HypA, a hydrogenase maturation factor from Legionella pneumophila, poses a mixed chemical problem: the site combines greasy helical surfaces, which need shielding from water, with a strand edge whose backbone offers hydrogen bonds. Here a 63-residue minibinder is edited against it. Every structure and verdict on binding below comes from prediction rather than experiment.

Target sequence: MHELWLCKRIVEIIKQQATGNKCRKVKKIVLEIGQLVAVDKHALNFSFKVITQGTIAQNAELSIVEIPGEAICNSCQQIVPMKQYYDECLVCGNHSLTLTKGEELKVKSMVVE

Starting binder: DLTFSLLVTKKEVTLEITRRDEDSGEETTTTYVFPLDEEEAGKSKFEILMRGMKAIIEALNNQ

The two are predicted to dock like this:
């Protein structure tokens, strides 16, 4: 098997929640992707096309929003940008950072009409 | 109108479904949290996100 239990649960919930609603199309999908997530945008667009082809989502507008990397420096406690793993704190030069933003992988919204 | 959101973490996935009443504009949001088992938690977050999104689309498509 190979199908995730998560997917079965999602399908069951949507069947229950769609009672009395007729969905005609997916209008727009917004993805939030952290700057430190190594996702190839071409691979993402290809995967999106594959999963939406022949469905009510085939013509959905896809928007991808990048979330900038941000960390707390463990040495000086300042909040600093972090664009790559192993970046140094721009305030004190220490390399020990705790990432707080930039690892998101989220469907922010999928709008269905 | 229906709006879905899907958030993937190391340990769980959160699905939110927001229904908006066309006449009043009132919105109701229902939240579902799915713990990941060991097999699921071992997969990349990207794979989980794409499979979750696919499941939403397939369920809607088969209405």
């Amino acid at each position: 098997m190979h199908e995730l239990w998560l997917c079965k649960r999602i399908v069951e919930i949507i069947k229950q929640q769609a009672t009395g609603n007729k969905c005609r199309k997916v209008k727009k999908i917004v993805l939030e992707i952290g700057q430190l997530v190594a996702v190839d945008k071409h691979a993402l667009n290809f995967s999106f096309k594959v999963i939406t082809q022949g469905t009510i989502a085939q013509n959905a507008e896809l928007s991808i929003v990048e979330i900038p990397g941000e960390a707390i420096c463990n040495s000086c406690q300042q909040i600093v940008p972090m664009k790559q793993y192993y970046d140094e704190c721009l305030v004190c030069g220490n390399h020990s950072l705790t990432l707080t933003k930039g690892e998101e992988l989220k469907v922010k919204s999928m709008v269905v009409e | 109108d229906l709006t879905f959101s899907l958030l993937v973490t190391k340990k769980e996935v959160t699905l939110e479904i927001t229904r908006r009443d066309e006449d009043s504009g009132e919105e109701t949001t229902t939240t579902y949290v799915f713990p990941l088992d060991e097999e699921e938690a071992g997969k990349s977050k990207f794979e989980i996100l794409m499979r979750g999104m696919k499941a939403i689309i397939e369920a809607l498509n088969n209405q």

Each variant is built on, and compared with, the best design so far.

Problem: What happens when T3M and I17Y in the binder's strands accompany E40K and R51M in its helices?

Solution: Predicted binding is unchanged, and the starting design stays. Binder M3 adds packing against target V111, and Y17 gains a hydrogen bond to the backbone of target Q17. However, E40K gives up bonds to the target backbone at W5 and L6, while R51M trades target H2 and L4 for E3 and C7. Gains and losses may cancel.

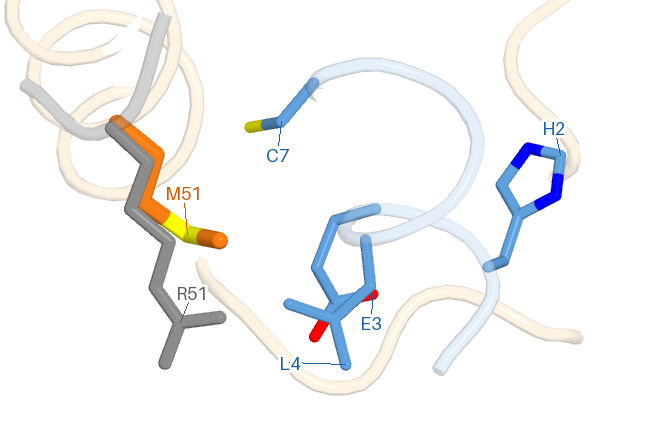
Binder edit R51M, with the old side chain gray, the new one orange and target H2, E3, L4 and C7 blue. Only one of the repeated predictions is pictured each time, with dashes for its possible hydrogen bonds; the text goes by what most predictions agree on, which may be fewer bonds.

Problem: How does A55F, in the binder's second helix, fare?

Solution: Computed binding goes down, so alanine stays. It sits against target C7 and I10. The ring additionally reaches target E3 and L6, but binder V13 and E40 lose contacts nearby, which suggests crowding.

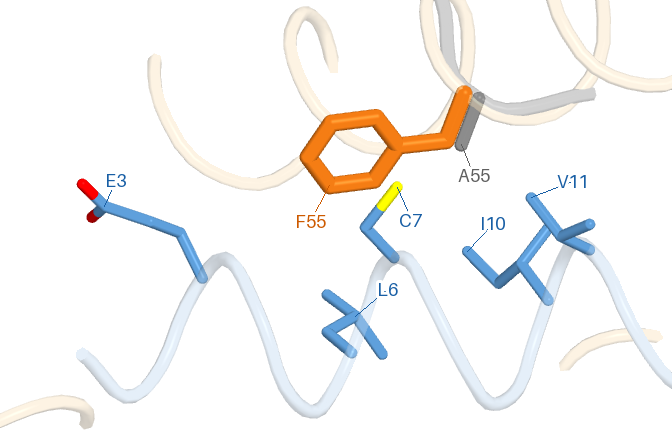
Binder edit A55F beside target E3, L6, C7, I10 and V11.

Problem: What does F4V do in the binder's first strand?

Solution: It is predicted to be neutral and is not kept. Phenylalanine touches target I14, M110 and V112, whereas valine's side chain reaches only I14. The backbone hydrogen bond to M110 survives, and the ring appears dispensable.

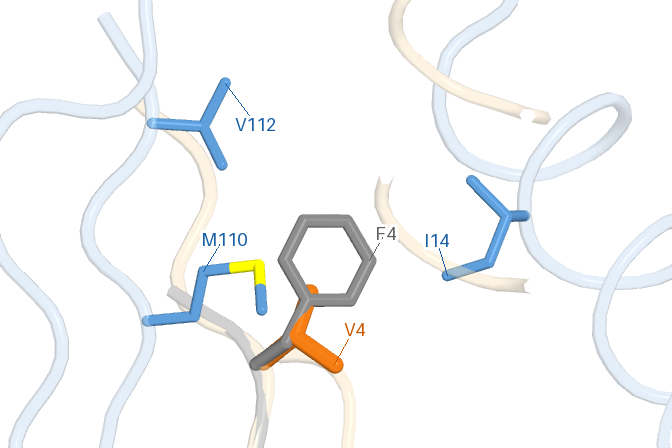
Binder edit F4V with target I14, M110 and V112.

Problem: What about L49F, in the second helix?

Solution: This edit is predicted to be deleterious and is dropped. The ring retains leucine's contacts with target L105, K106 and V107 and adds L31. Elsewhere, binder L2 loses its backbone bond to target V112, and binder M50 leaves target L44. The extra bulk may disturb how the binder sits.

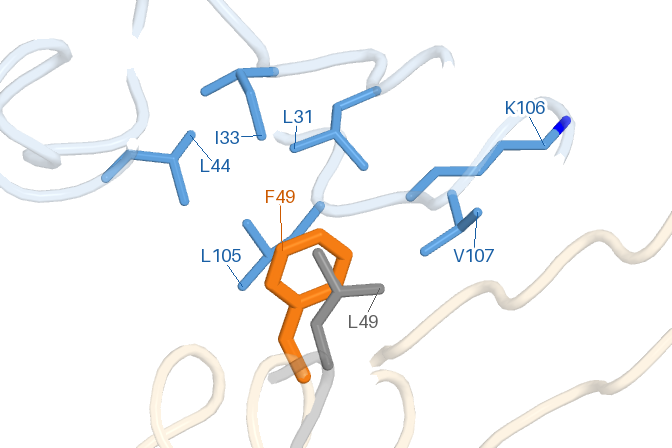
Binder edit L49F among target L31, I33, L44, L105, K106 and V107.

Problem: What follows from L7D, which puts a charge on the first strand?

Solution: Predicted binding is improved, making this the best design so far. Like leucine, aspartate lies against target K106, and its negative charge plausibly suits that lysine, although no salt bridge is modelled. Next door, binder V8 gains a backbone bond with target L105, and binder T9 meets target E104. That V8 bond also appears in discarded variants, so it is unlikely to explain the gain alone.

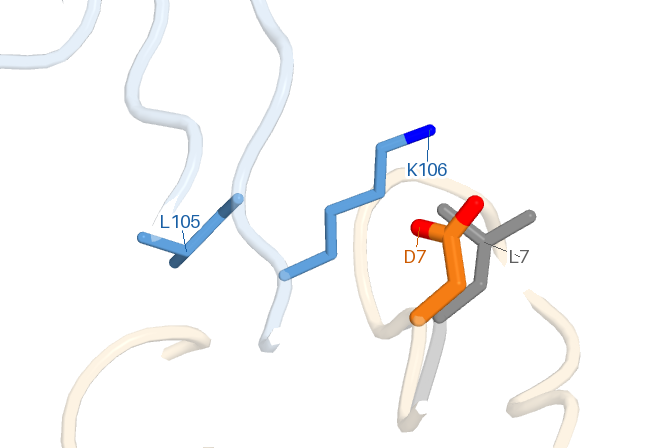
Binder edit L7D next to target L105 and K106.

Problem: How does the third strand take T30N?

Solution: The edit is predicted to be tolerated, with no gain, so threonine remains. Either side chain only grazes target Q17, probably leaving little at stake.

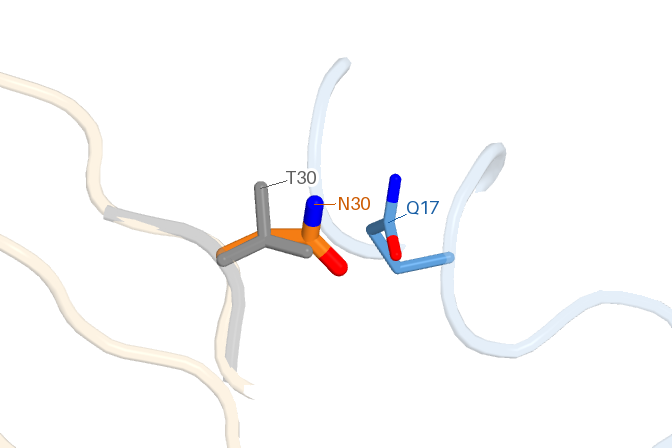
Binder edit T30N near target Q17.

Problem: What comes of L2I, at the start of the first strand?

Solution: Computed binding holds level, and leucine stays. Isoleucine adds contact with target N21, while binder R19 loses a hydrogen bond to target Q17. The backbone pairing with target V112 persists with either side chain.

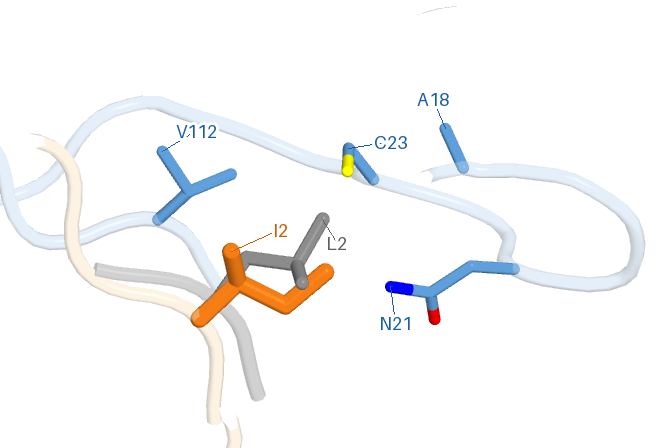
Binder edit L2I with target A18, N21, C23 and V112.

Problem: What if L49Y, R51S and A55V in the second helix join Q63F at the tail?

Solution: Predicted binding is sharply reduced, and all four are discarded. Binder Y49 moves from target L105 and K106 to L44 and V107, while V55 leaves target C7 and I10. Binder S51 and F63 also change partners. The whole binder shifts, losing backbone bonds to target M110 and V112. Bulk at positions 49 and 55 is a reasonable suspect, though no edit is isolated here.

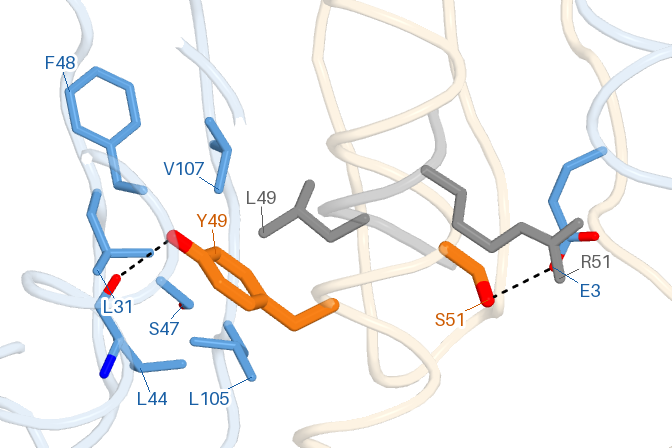
Binder edits L49Y and R51S with target E3, L31, L44, S47, F48, L105 and V107.

Problem: How do the strand edits F4V and Y32F combine with K43F in a loop and R51E in the second helix?

Solution: Together they are predicted to be neutral, and none is adopted. Binder V4 still touches target I14, and F32 keeps target I13 but cannot hydrogen-bond to Q17. Binder F43 and E51 both retain target L4 and add M1. Position 51 apparently need not be positive in this setting.

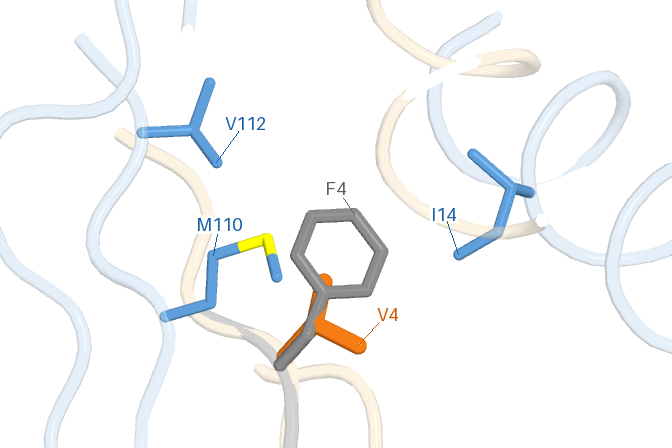
Binder edit F4V facing target I14, M110 and V112.

Problem: What is the effect of L2M, T3V and F4V along the first strand, plus the loop edit D37T?

Solution: Computed binding goes up slightly, and all four enter the best design so far. Binder M2 adds side-chain packing to its backbone bond with target V112. Binder V3 and V4 stay against target S109 and I14 respectively, and position 37 still only brushes target W5. Binder I17 gains target I14, although T9 loses its contacts with target E104 and L105. Better hydrophobic fit may contribute, but the credit belongs to the set.

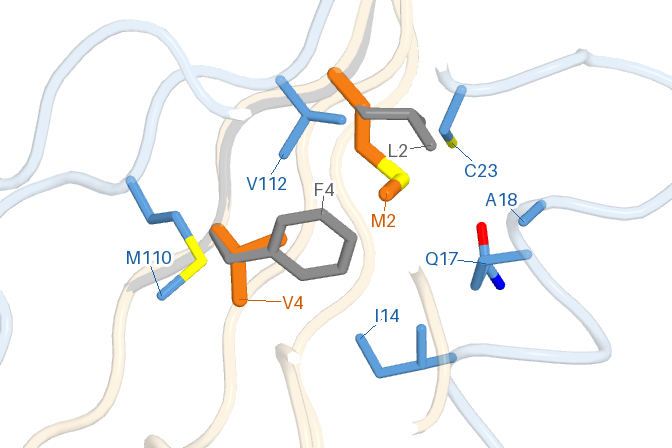
Binder edits F4V and L2M with target I14, Q17, A18, C23, M110 and V112.

Problem: Where do M2N and R19D in the strands lead, alongside M50F and I57N in the second helix?

Solution: The combination is predicted to be severely damaging and is dropped. The binder cannot be placed reliably, so its new contacts are unknown. Previously, binder M2 touched target V112, R19 bonded to target Q17, M50 covered target L44, S47 and I51, and I57 met target T55, A57 and M110. Putting polar asparagines at two hydrophobic contacts could be part of the cost.

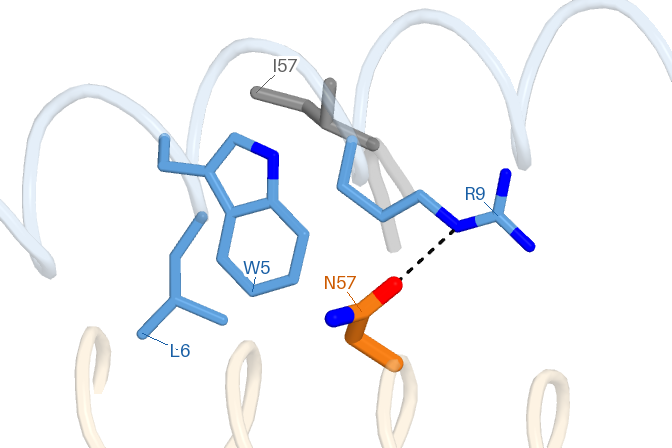
Binder edit I57N, with the old binder overlaid on the new pose and target W5, L6 and R9 drawn.

Problem: What results from L6W in the first strand, T37F in a loop, and M50Y and R51H in the second helix?

Solution: Computed binding goes down steeply, so none is kept. Binder W6 retains target V107 and also reaches target L6 and I10, while F37 settles against target W5. But binder Y50 loses target L44, H51 exchanges target H2 and L4 for M1, and binder V4 and I17 both leave target I14. The large rings may be displacing packing that already fits.

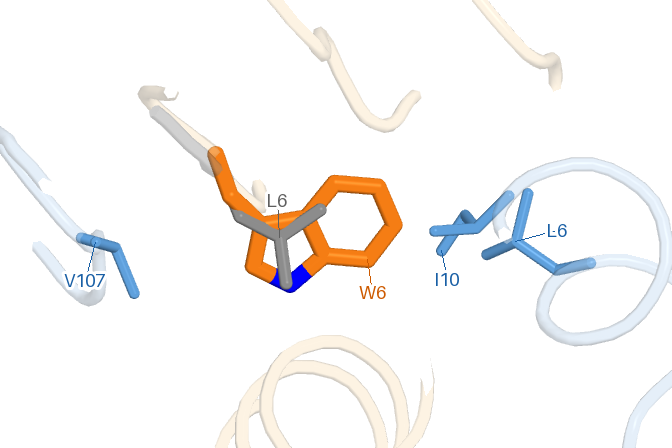
Binder edit L6W against target L6, I10 and V107.

Problem: What does K45R change in the second helix?

Solution: It is predicted to be slightly advantageous and is carried forward. Lysine only skims target L105, whereas arginine rests on it and hydrogen-bonds to the backbone of target E103. Since the charge is the same, arginine's reach and broader hydrogen-bonding group probably make the difference.

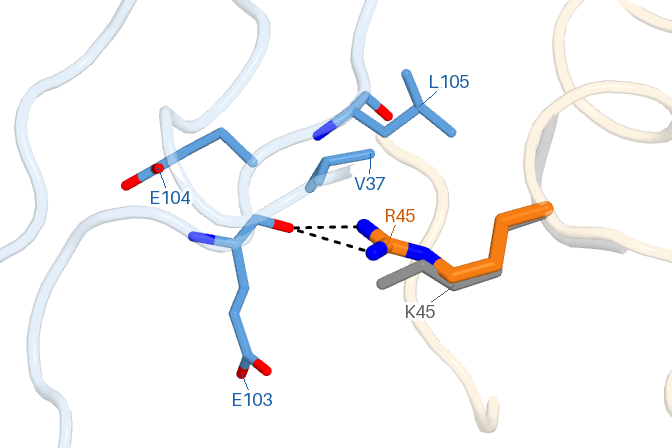
Binder edit K45R with target V37, E103, E104 and L105.

Problem: How does Y32F, in the third strand, behave alone?

Solution: Predicted binding is unchanged, and tyrosine stays. Removing the hydroxyl costs the hydrogen bond to target Q17, but the ring still covers target I13. Either that bond matters little, or new contacts compensate, including a salt bridge from binder K10 to target E103.

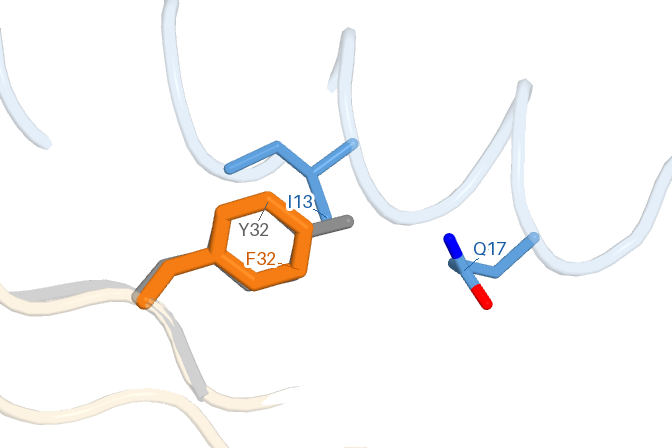
Binder edit Y32F beside target I13 and Q17.

The best design overall carries L2M, T3V, F4V, L7D, D37T and K45R. Its interface is confidently modelled, and its predicted binding is far better than that of the starting design.

Final binder: DMVVSLDVTKKEVTLEITRRDEDSGEETTTTYVFPLTEEEAGKSRFEILMRGMKAIIEALNNQ

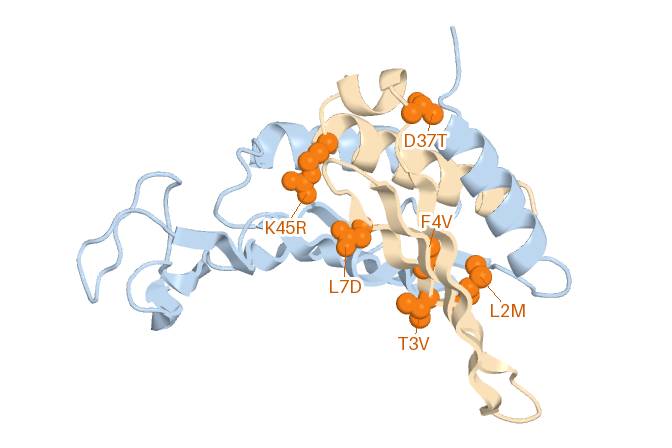
The final complex, with the target pale blue, the binder pale orange and side chains that differ from the start as orange spheres.

Against HypA, the predictions favor a binder strand whose positions 2, 4, 6 and 8 pair with the target backbone at V112, M110, V107 and L105. Along that strand, they favor aspartate over leucine at 7, beside target K106, and modest hydrophobic side chains suffice at 2, 4 and 6. Binder rings at 32 and 34 cover target I13, with the hydroxyl at 32 optional.

In the binder's second helix, hydrophobic F46, L49, M50, M53, I56, I57 and L60 carry much of the modelled packing, though several are never varied. The predictions favor arginine at 45, reaching the target backbone, with leucine at 49 and a small alanine at 55. They argue against aromatic bulk at 49 and 55. Less certainly, because these edits come only in groups, they also discourage rings at binder positions 6 and 50 and polar replacements at 2 and 57.